# Designing a minibinder against an addiction module antidote protein

The target is an addiction module antidote protein, the antitoxin of a bacterial toxin–antitoxin pair. Its binding site is largely helical, with a hydrophobic patch bordered by acidic side chains. Every structure and binding effect described here is computed, not measured.

Target sequence: MKEEPSKPPRDRSHDEAMAELYRDDPALALELINNILVDGDHGELLAVLRQLTRAFGGVPAVAQAAKLNPTQLYRTLSPEGNPSLSTLTAILDAMGLRLAVEPRQPERPFPAPAA

Starting binder, 72 residues: MSKEELRKLVNKIAREIVREDGRFAKIWEYLKKNPAEIRYMMLRILRSGSIEEAKERLRKFFEKQLEYFEKQ

A model of the two together, with the target as the first chain:
């Protein structure tokens, strides 16, 4: 064999590395997901949610905490997934996070005045 | 700093890191294709006080990725 069988698939080993980083620095993980919510795309959000799910004990643990079917959670977090708002909030709540809205310009009240 | 400017800086620093240690070439090829990891690198740059600090943080990130890649 040209490669040793002990090497993992690339995607899984990188997700494990990211999960370790998130566990070691939860404030950074929070800032990352908020940064993605501001101007990231759907795939970035799903990828970070998968990595955070791994950090919080994997699909079984997060599904239990979120009161979701584990098979559905796995499917929801796949690249083809499209979580509803209620599903997203349940996943985030299981991780100790909540969604909030902020003005696009931090020192302007809602709604923001025109310049 | 704009997102485009941050992306260019990530690329520049990553290429320097790979140039200095070729073991990171495969890591960078993976990271280039993965938006969440690129986003992480952008954030590390934003939270650094200098280019030198950012580069050191990104080198440690590359080392962690390599460690996991080789461990399994």
């Amino acid at each position: 064999m040209k490669e040793e069988p002990s090497k993992p698939p690339r995607d899984r080993s990188h997700d494990e590395a990211m999960a370790e980083l998130y566990r070691d620095d939860p404030a950074l993980a929070l800032e990352l997901i908020n940064n993605i919510l501001v101007d990231g795309d759907h795939g970035e959000l799903l990828a970070v949610l998968r990595q955070l799910t791994r950090a919080f004990g994997g699909v079984p643990a997060v599904a239990q905490a979120a009161k979701l079917n584990p098979t559905q959670l796995y499917r929801t977090l796949s690249p083809e997934g499209n979580p509803s708002l209620s599903t997203l909030t349940a996943i985030l709540d299981a991780m100790g996070l909540r969604l909030a809205v902020e003005p696009r310009q931090p020192e302007r009240p809602f709604p923001a005045p025109a310049a | 700093m704009s997102k485009e400017e941050l992306r260019k800086l990530v690329n520049k620093i990553a290429r320097e890191i790979v140039r200095e240690d070729g073991r990171f070439a495969k890591i960078w090829e993976y990271l280039k294709k993965n938006p969440a990891e690129i986003r992480y690198m952008m954030l590390r740059i934003l939270r650094s006080g200098s280019i030198e600090e950012a580069k050191e943080r990104l080198r440690k990130f590359f080392e962690k990725q390599l460690e996991y890649f080789e461990k399994q």

At the start, the binder's third helix places Arg39 against target Asp39 and Glu44, and Tyr40 on target Met18, Leu21 and Leu28. Its fourth helix runs along the target from Arg10 to Leu21. Each trial alters the running best, initially this design, and is compared with it.

## Trial 1: K32R

How does K32R alter the way the binder recognises the target? Predicted recognition is essentially unchanged. Neither lysine nor arginine makes a lasting target contact from this spot on helix 2, and both are positively charged. The change is not kept.

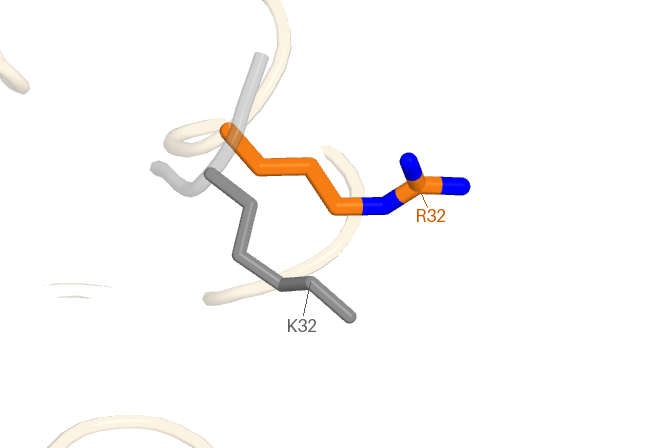
K32R, with the old side chain gray and the new one orange; target residues, blue in close-ups, are too distant to appear here. Only one of the repeated predictions is pictured each time, with dashes for its possible hydrogen bonds; the text counts only contacts that most of the models share.

## Trial 2: R39I, Y40F, R47H and F61L

Do R39I, Y40F, R47H and F61L strengthen binding? No, predicted binding gets far weaker, and the binder cannot be placed reliably. Helix 3 gives up the arginines that pair with target Asp39, Glu44 and Glu31, while binder positions 40 and 61, over target Met18 and Leu21, shrink. Lost charge pairing is a plausible cause, but no single change can be blamed. The starting design stays.

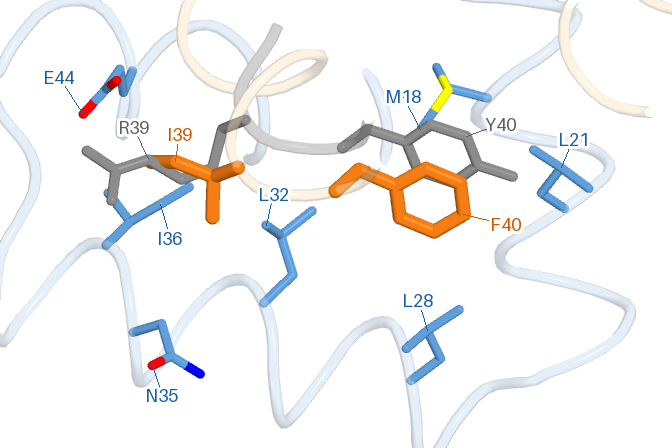
R39I and Y40F, with target residues including Met18, Leu28, Asn35 and Glu44.

## Trial 3: Y40W

Is it true that Y40W would leave binding unaffected? Yes, essentially so in the prediction. Tryptophan rests on target Met18, Leu21 and Leu28 just as tyrosine does, suggesting that the patch accepts a larger ring without rewarding it. The binder keeps Tyr40.

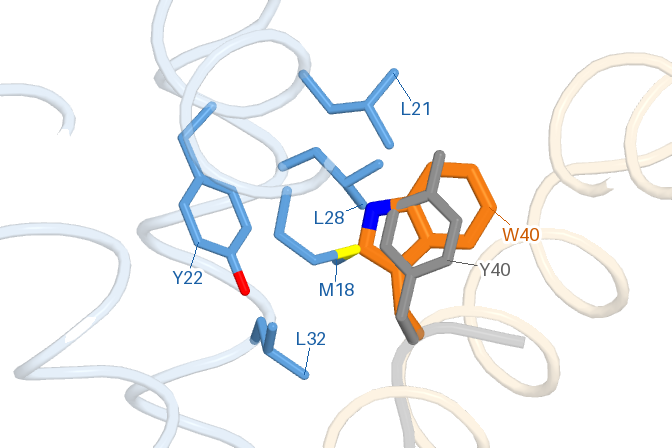
Y40W among target Met18, Leu21, Tyr22, Leu28 and Leu32.

## Trial 4: P35K and Q72W

Up, down, or flat: binding after P35K and Q72W? Up, by prediction. On helix 3, Lys35 retains proline's contact with target Glu44 and adds a salt bridge to target Asp41. At the binder's tail, Gln72 only grazes target Glu16, whereas Trp72 lies against target Lys7, Pro8 and Ser13. The charge pair, the broad ring or both may help. Both changes enter the running best.

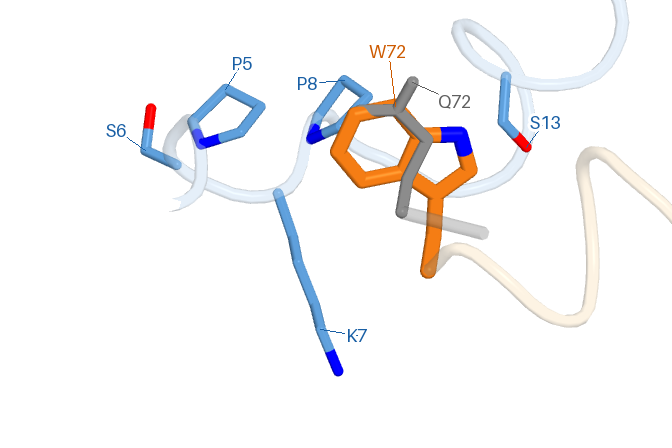
Q72W beside target Lys7, Pro8 and Ser13, with the old binder overlaid on the new pose.

## Trial 5: K60Y

How does K60Y alter recognition of the target? Predicted recognition improves. Lys60 on helix 4 has no stable partner, while tyrosine just reaches target Leu21 and Asp24. Binder Tyr40 also gains contact with target Tyr22, although binder Leu43 leaves target Leu28. The ring may help cover the patch's edge, but such light contact is a thin explanation. Tyr60 is carried forward.

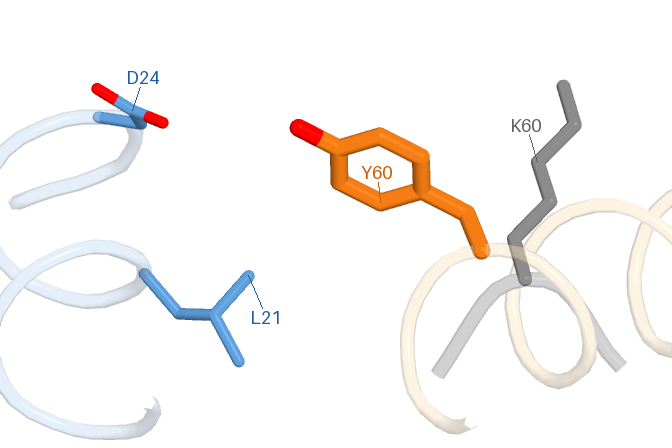
K60Y near target Leu21 and Asp24.

## Trial 6: K64Y

Does K64Y strengthen binding? No, modelled binding gets much weaker. Lys64 on helix 4 touches target Glu20 and Leu21 and forms a salt bridge with the glutamate. Tyrosine touches both and adds target Ala17, but carries no charge. Extra packing seems a poor substitute for a positive charge here, and Lys64 stays.

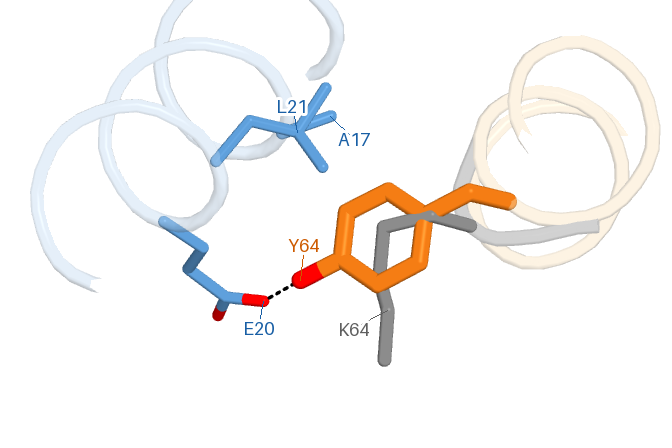
K64Y with target Ala17, Glu20 and Leu21.

## Trial 7: R39F, Y40W, R47N and W72D

Would R39F, Y40W, R47N and W72D leave binding unaffected? No, predicted binding drops sharply, and no dependable complex emerges. The binder loses the arginines that pair with target Asp39, Glu44, Asp25 and Glu31, along with the tail ring against target Pro8. Since Y40W alone is tolerated in the starting design, the other changes are likelier causes. None is kept.

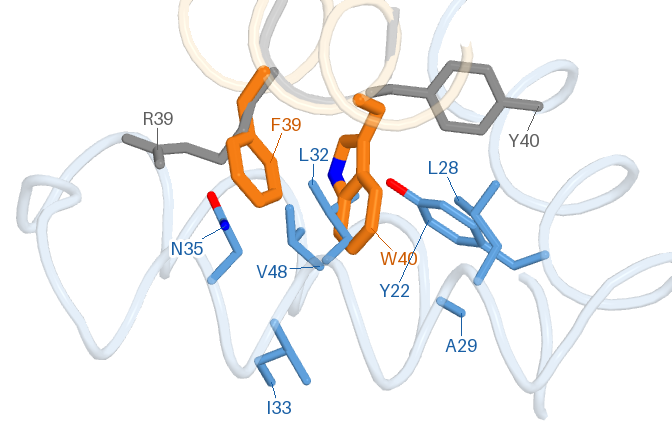
R39F and Y40W overlaid on the earlier pose, near target Tyr22, Leu28, Leu32 and Asn35.

## Trial 8: I27M and R39Q

Is binding up, down, or flat after I27M and R39Q? Far down, in the prediction. Binder Gln39 hydrogen-bonds to target Glu44, but loses arginine's salt bridges and its contacts with target Leu32, Asn35 and Ile36. On helix 2, Met27 loses only a faint touch on target His14. Position 39 therefore looks more important, though it is not tested alone. The running best stands.

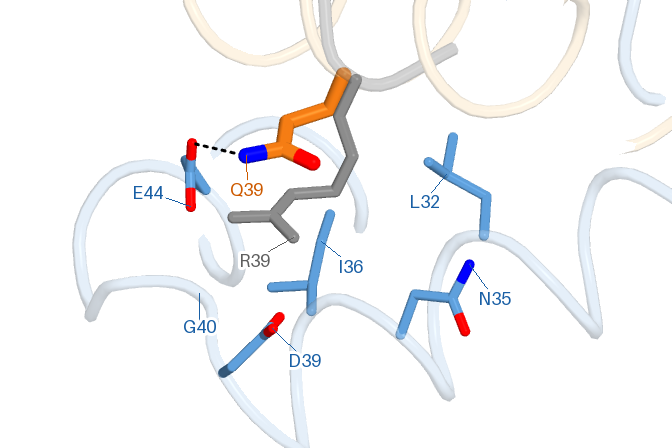
R39Q with target Leu32, Asn35, Ile36, Asp39 and Glu44.

## Trial 9: K35H and K64L

How do K35H and K64L alter recognition? Predicted recognition worsens. Binder His35 still meets target Glu44 but makes no salt bridge to target Asp41. Binder Leu64 sits on target Ala17, Glu20 and Leu21 without pairing with the acid. Each change removes a positive charge beside a carboxylate, so either could contribute. Both lysines stay.

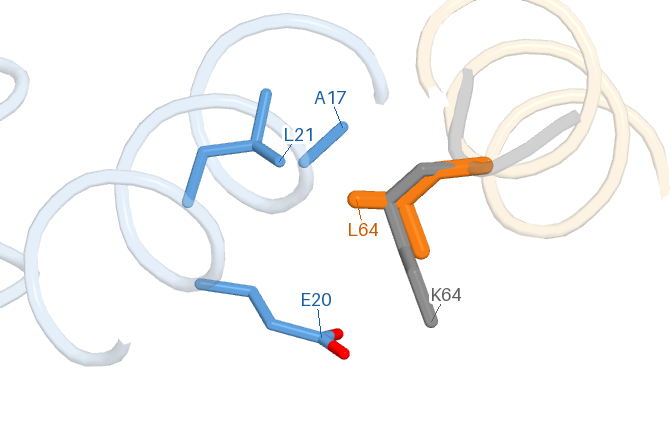
K64L against target Ala17, Glu20 and Leu21.

## Trial 10: K3R, I27L, R39Q and Y40F

Do K3R, I27L, R39Q and Y40F strengthen binding? No, it is predicted to be far weaker, with the binder's placement uncertain. K3R preserves the charge that helix 1 offers target Asp39, I27L stays hydrophobic, and Y40F removes a hydroxyl. R39Q, which removes a charge facing target Asp39 and Glu44, is the natural suspect, without being isolated. All are discarded.

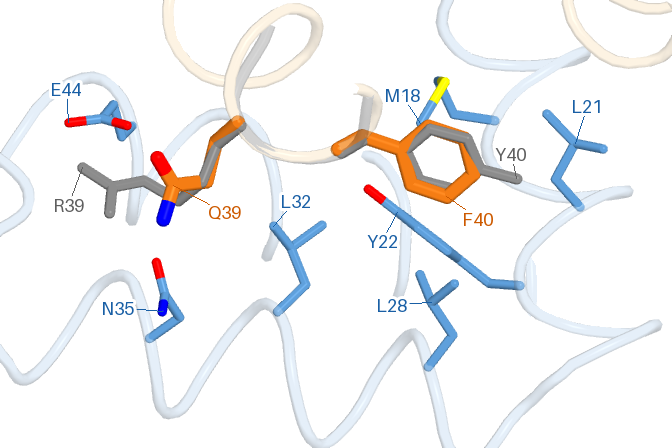
R39Q and Y40F overlaid on the earlier pose, near target Met18, Tyr22, Asn35 and Glu44.

## Trial 11: R44P

Is it true that R44P would leave binding unaffected? No, computed binding falls steeply. Binder Arg44 pairs with target Asp25 and leans on target Leu28, and proline does neither. Proline also lacks the backbone hydrogen that a helix needs, so it may disturb helix 3 as well. Arg44 is retained.

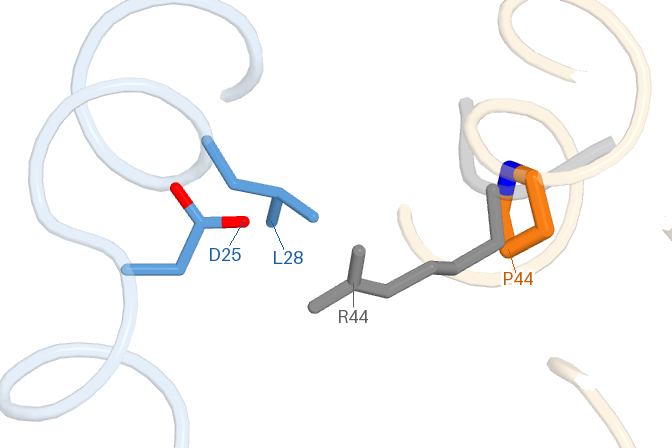
R44P beside target Asp25 and Leu28.

## Trial 12: R39F and Y40F

Up, down, or flat: binding after R39F and Y40F? Far down, by prediction, with no trustworthy bound arrangement. At binder position 39, phenylalanine cannot reproduce the salt bridges or the hydrogen bond to target Asn35. Hydrophobic bulk probably suits that acidic corner poorly, though the missing hydroxyl at position 40 may matter too. Neither change is kept.

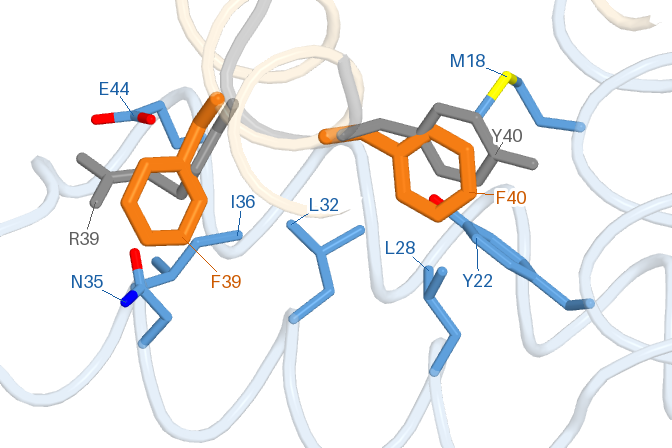
R39F and Y40F overlaid on the earlier pose, near target Tyr22, Leu32, Asn35 and Glu44.

## Trial 13: E37A, F61V, Q65N and Y68E

How do E37A, F61V, Q65N and Y68E alter recognition? Modelled recognition improves. On helix 3, Ala37 removes a negative charge near target Asp15, while giving up contacts with target Met18 and Gln51. On helix 4, Val61 keeps target Leu21 but not Met18, and Asn65 preserves the hydrogen bond to target His14 while reaching Ala17.

Binder Glu68 gains a backbone hydrogen bond with target Ser13, yet puts a like charge near target Glu20, tyrosine's former hydrogen-bond partner. Relief of repulsion at position 37 may outweigh such costs, but the credit belongs to the set. All four changes join the running best.

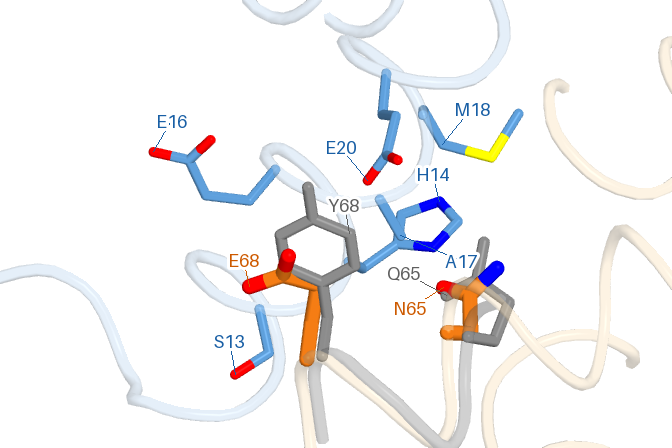
Y68E and Q65N with target Ser13, His14, Glu16, Ala17 and Glu20.

## Trial 14: L43I and K64R

Do L43I and K64R strengthen binding? No, predicted binding stays about the same. Ile43 on helix 3 keeps target Glu31, Leu32 and Asn35 and adds Leu28. Binder Arg64 keeps target Leu21 but loses the salt bridge to Glu20. Set beside the tyrosine and leucine variants, this suggests that positive charge at 64 matters more than that exact bridge, unless Ile43 compensates. Neither is adopted.

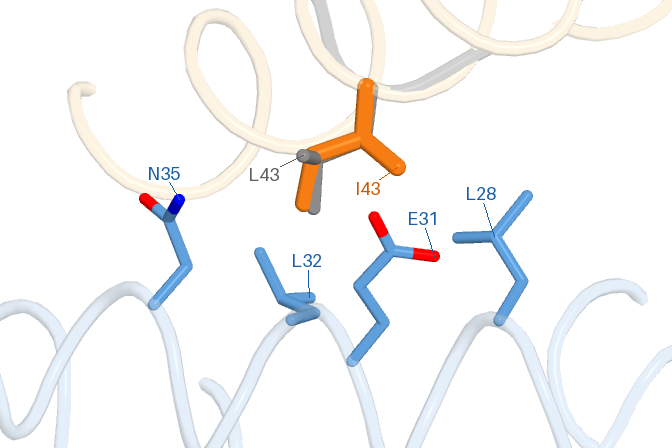
L43I among target Leu28, Glu31, Leu32 and Asn35.

## Trial 15: R39L and N65S

Would R39L and N65S leave binding unaffected? No, expected binding drops greatly, and the model finds no convincing fit. Binder Leu39 offers neither charge for target Asp39 and Glu44 nor a hydrogen bond for target Asn35. The shorter binder Ser65 might also fail to reach target His14. The running best is unchanged.

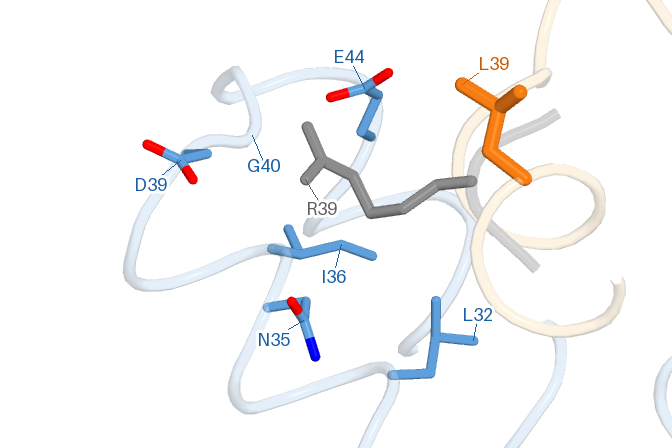
R39L with target Leu32, Asn35, Ile36, Asp39 and Glu44.

## Trial 16: R47Q

Is binding up, down, or flat after R47Q? Flat, in the prediction. Gln47 on helix 3 stays against target Leu28 but loses the salt bridge to target Glu31. That bridge appears dispensable, perhaps because water satisfies these charges about as well. Arg47 remains.

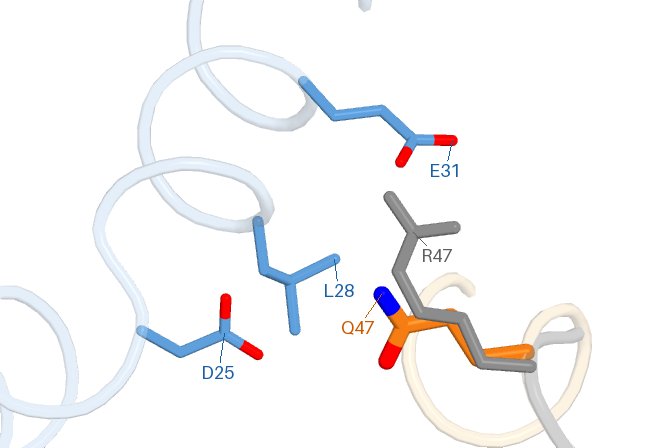
R47Q near target Asp25, Leu28 and Glu31.

## Trial 17: K3F and R39D

How do K3F and R39D alter recognition? Predicted recognition becomes much worse. Both original side chains pair with target Asp39, and neither replacement holds a target contact. The binder shifts, and its Lys35 parts from target Asp41. An aspartate facing this acidic cluster is probably repelled. Both changes are dropped.

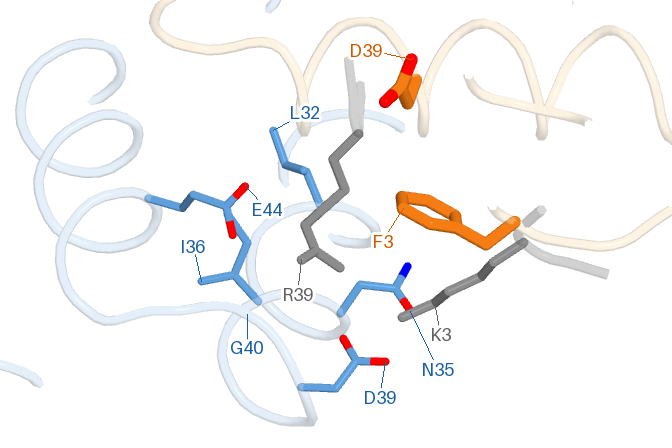
R39D and K3F with target Asn35, Ile36, Asp39 and Glu44.

## Trial 18: Y40R, L43T, R47Q and F69L

Do Y40R, L43T, R47Q and F69L strengthen binding? No, computed binding gets far weaker. The binder moves, with Arg40 pairing with target Asp39 and Glu44 instead of covering the hydrophobic patch. Binder Thr43 and Gln47 lose contact, and Leu69 on helix 4 only brushes target Arg10 and Ser13. R47Q alone is neutral, so lost hydrophobic packing is the likelier cause. Nothing is carried forward.

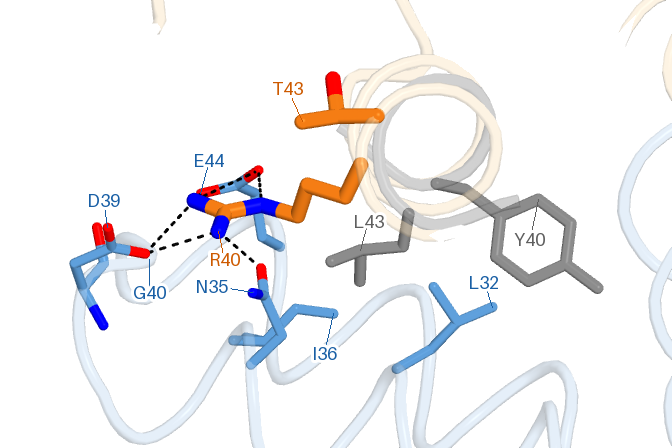
Y40R and L43T near target Asn35, Asp39 and Glu44, with the old binder overlaid on the new pose.

## Trial 19: K35Y and Y40F

Is it true that K35Y and Y40F would leave binding unaffected? No, predicted binding falls a long way. Binder Tyr35 loses the salt bridge to target Asp41. In a shifted complex, binder Phe40 leaves target Met18, Leu21 and Tyr22 for Glu31 and Asn35, while keeping Leu28 and Leu32. The lysine's charge, the tyrosine's hydroxyl or both may hold the binder in register. Neither change is kept.

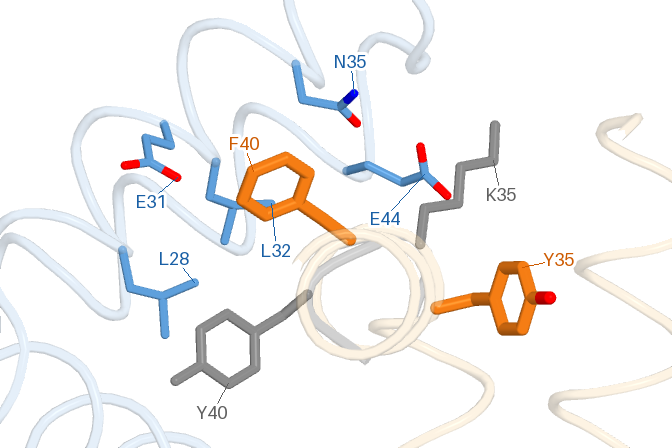
Y40F and K35Y near target Leu28, Glu31, Asn35 and Glu44, with the old binder overlaid on the new pose.

## The resulting design

The overall best carries P35K, E37A, K60Y, F61V, Q65N, Y68E and Q72W, and is predicted to bind far better than the start, with a confidently modelled interface.

Final sequence: MSKEELRKLVNKIAREIVREDGRFAKIWEYLKKNKAAIRYMMLRILRSGSIEEAKERLRYVFEKNLEEFEKW

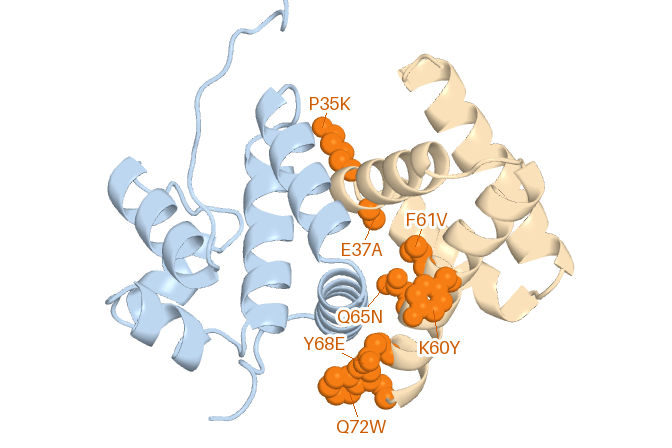
The final complex, with the target pale blue, the binder pale orange and the changed side chains as orange spheres.

## What this target wants from a binder

The predictions favor positive side chains facing the target's acids: binder Arg39 at target Asp39 and Glu44, binder Lys35 at target Asp41, and lysine or perhaps arginine at 64 near target Glu20. Every variant lacking Arg39 fares far worse, although each carries other changes. The charge at binder position 47 appears optional.

Over the hydrophobic patch, they favor tyrosine or tryptophan at binder position 40, leucine or isoleucine at 43, and tyrosine at 60 on the rim. Binder Tyr30, Asn65, Glu68 and Phe69 cover the target from Arg10 to Ala17. Binder Ala37, Val61, Asn65 and Glu68 are supported only as a group, and Trp72, not a steady contact in the final complex, only alongside Lys35.

The predictions argue against neutral or acidic residues at binder position 39, uncharged replacements at 35 and 64, and proline at 44 within helix 3. Arginine or phenylalanine at 40 also calls for caution, though neither is tested alone.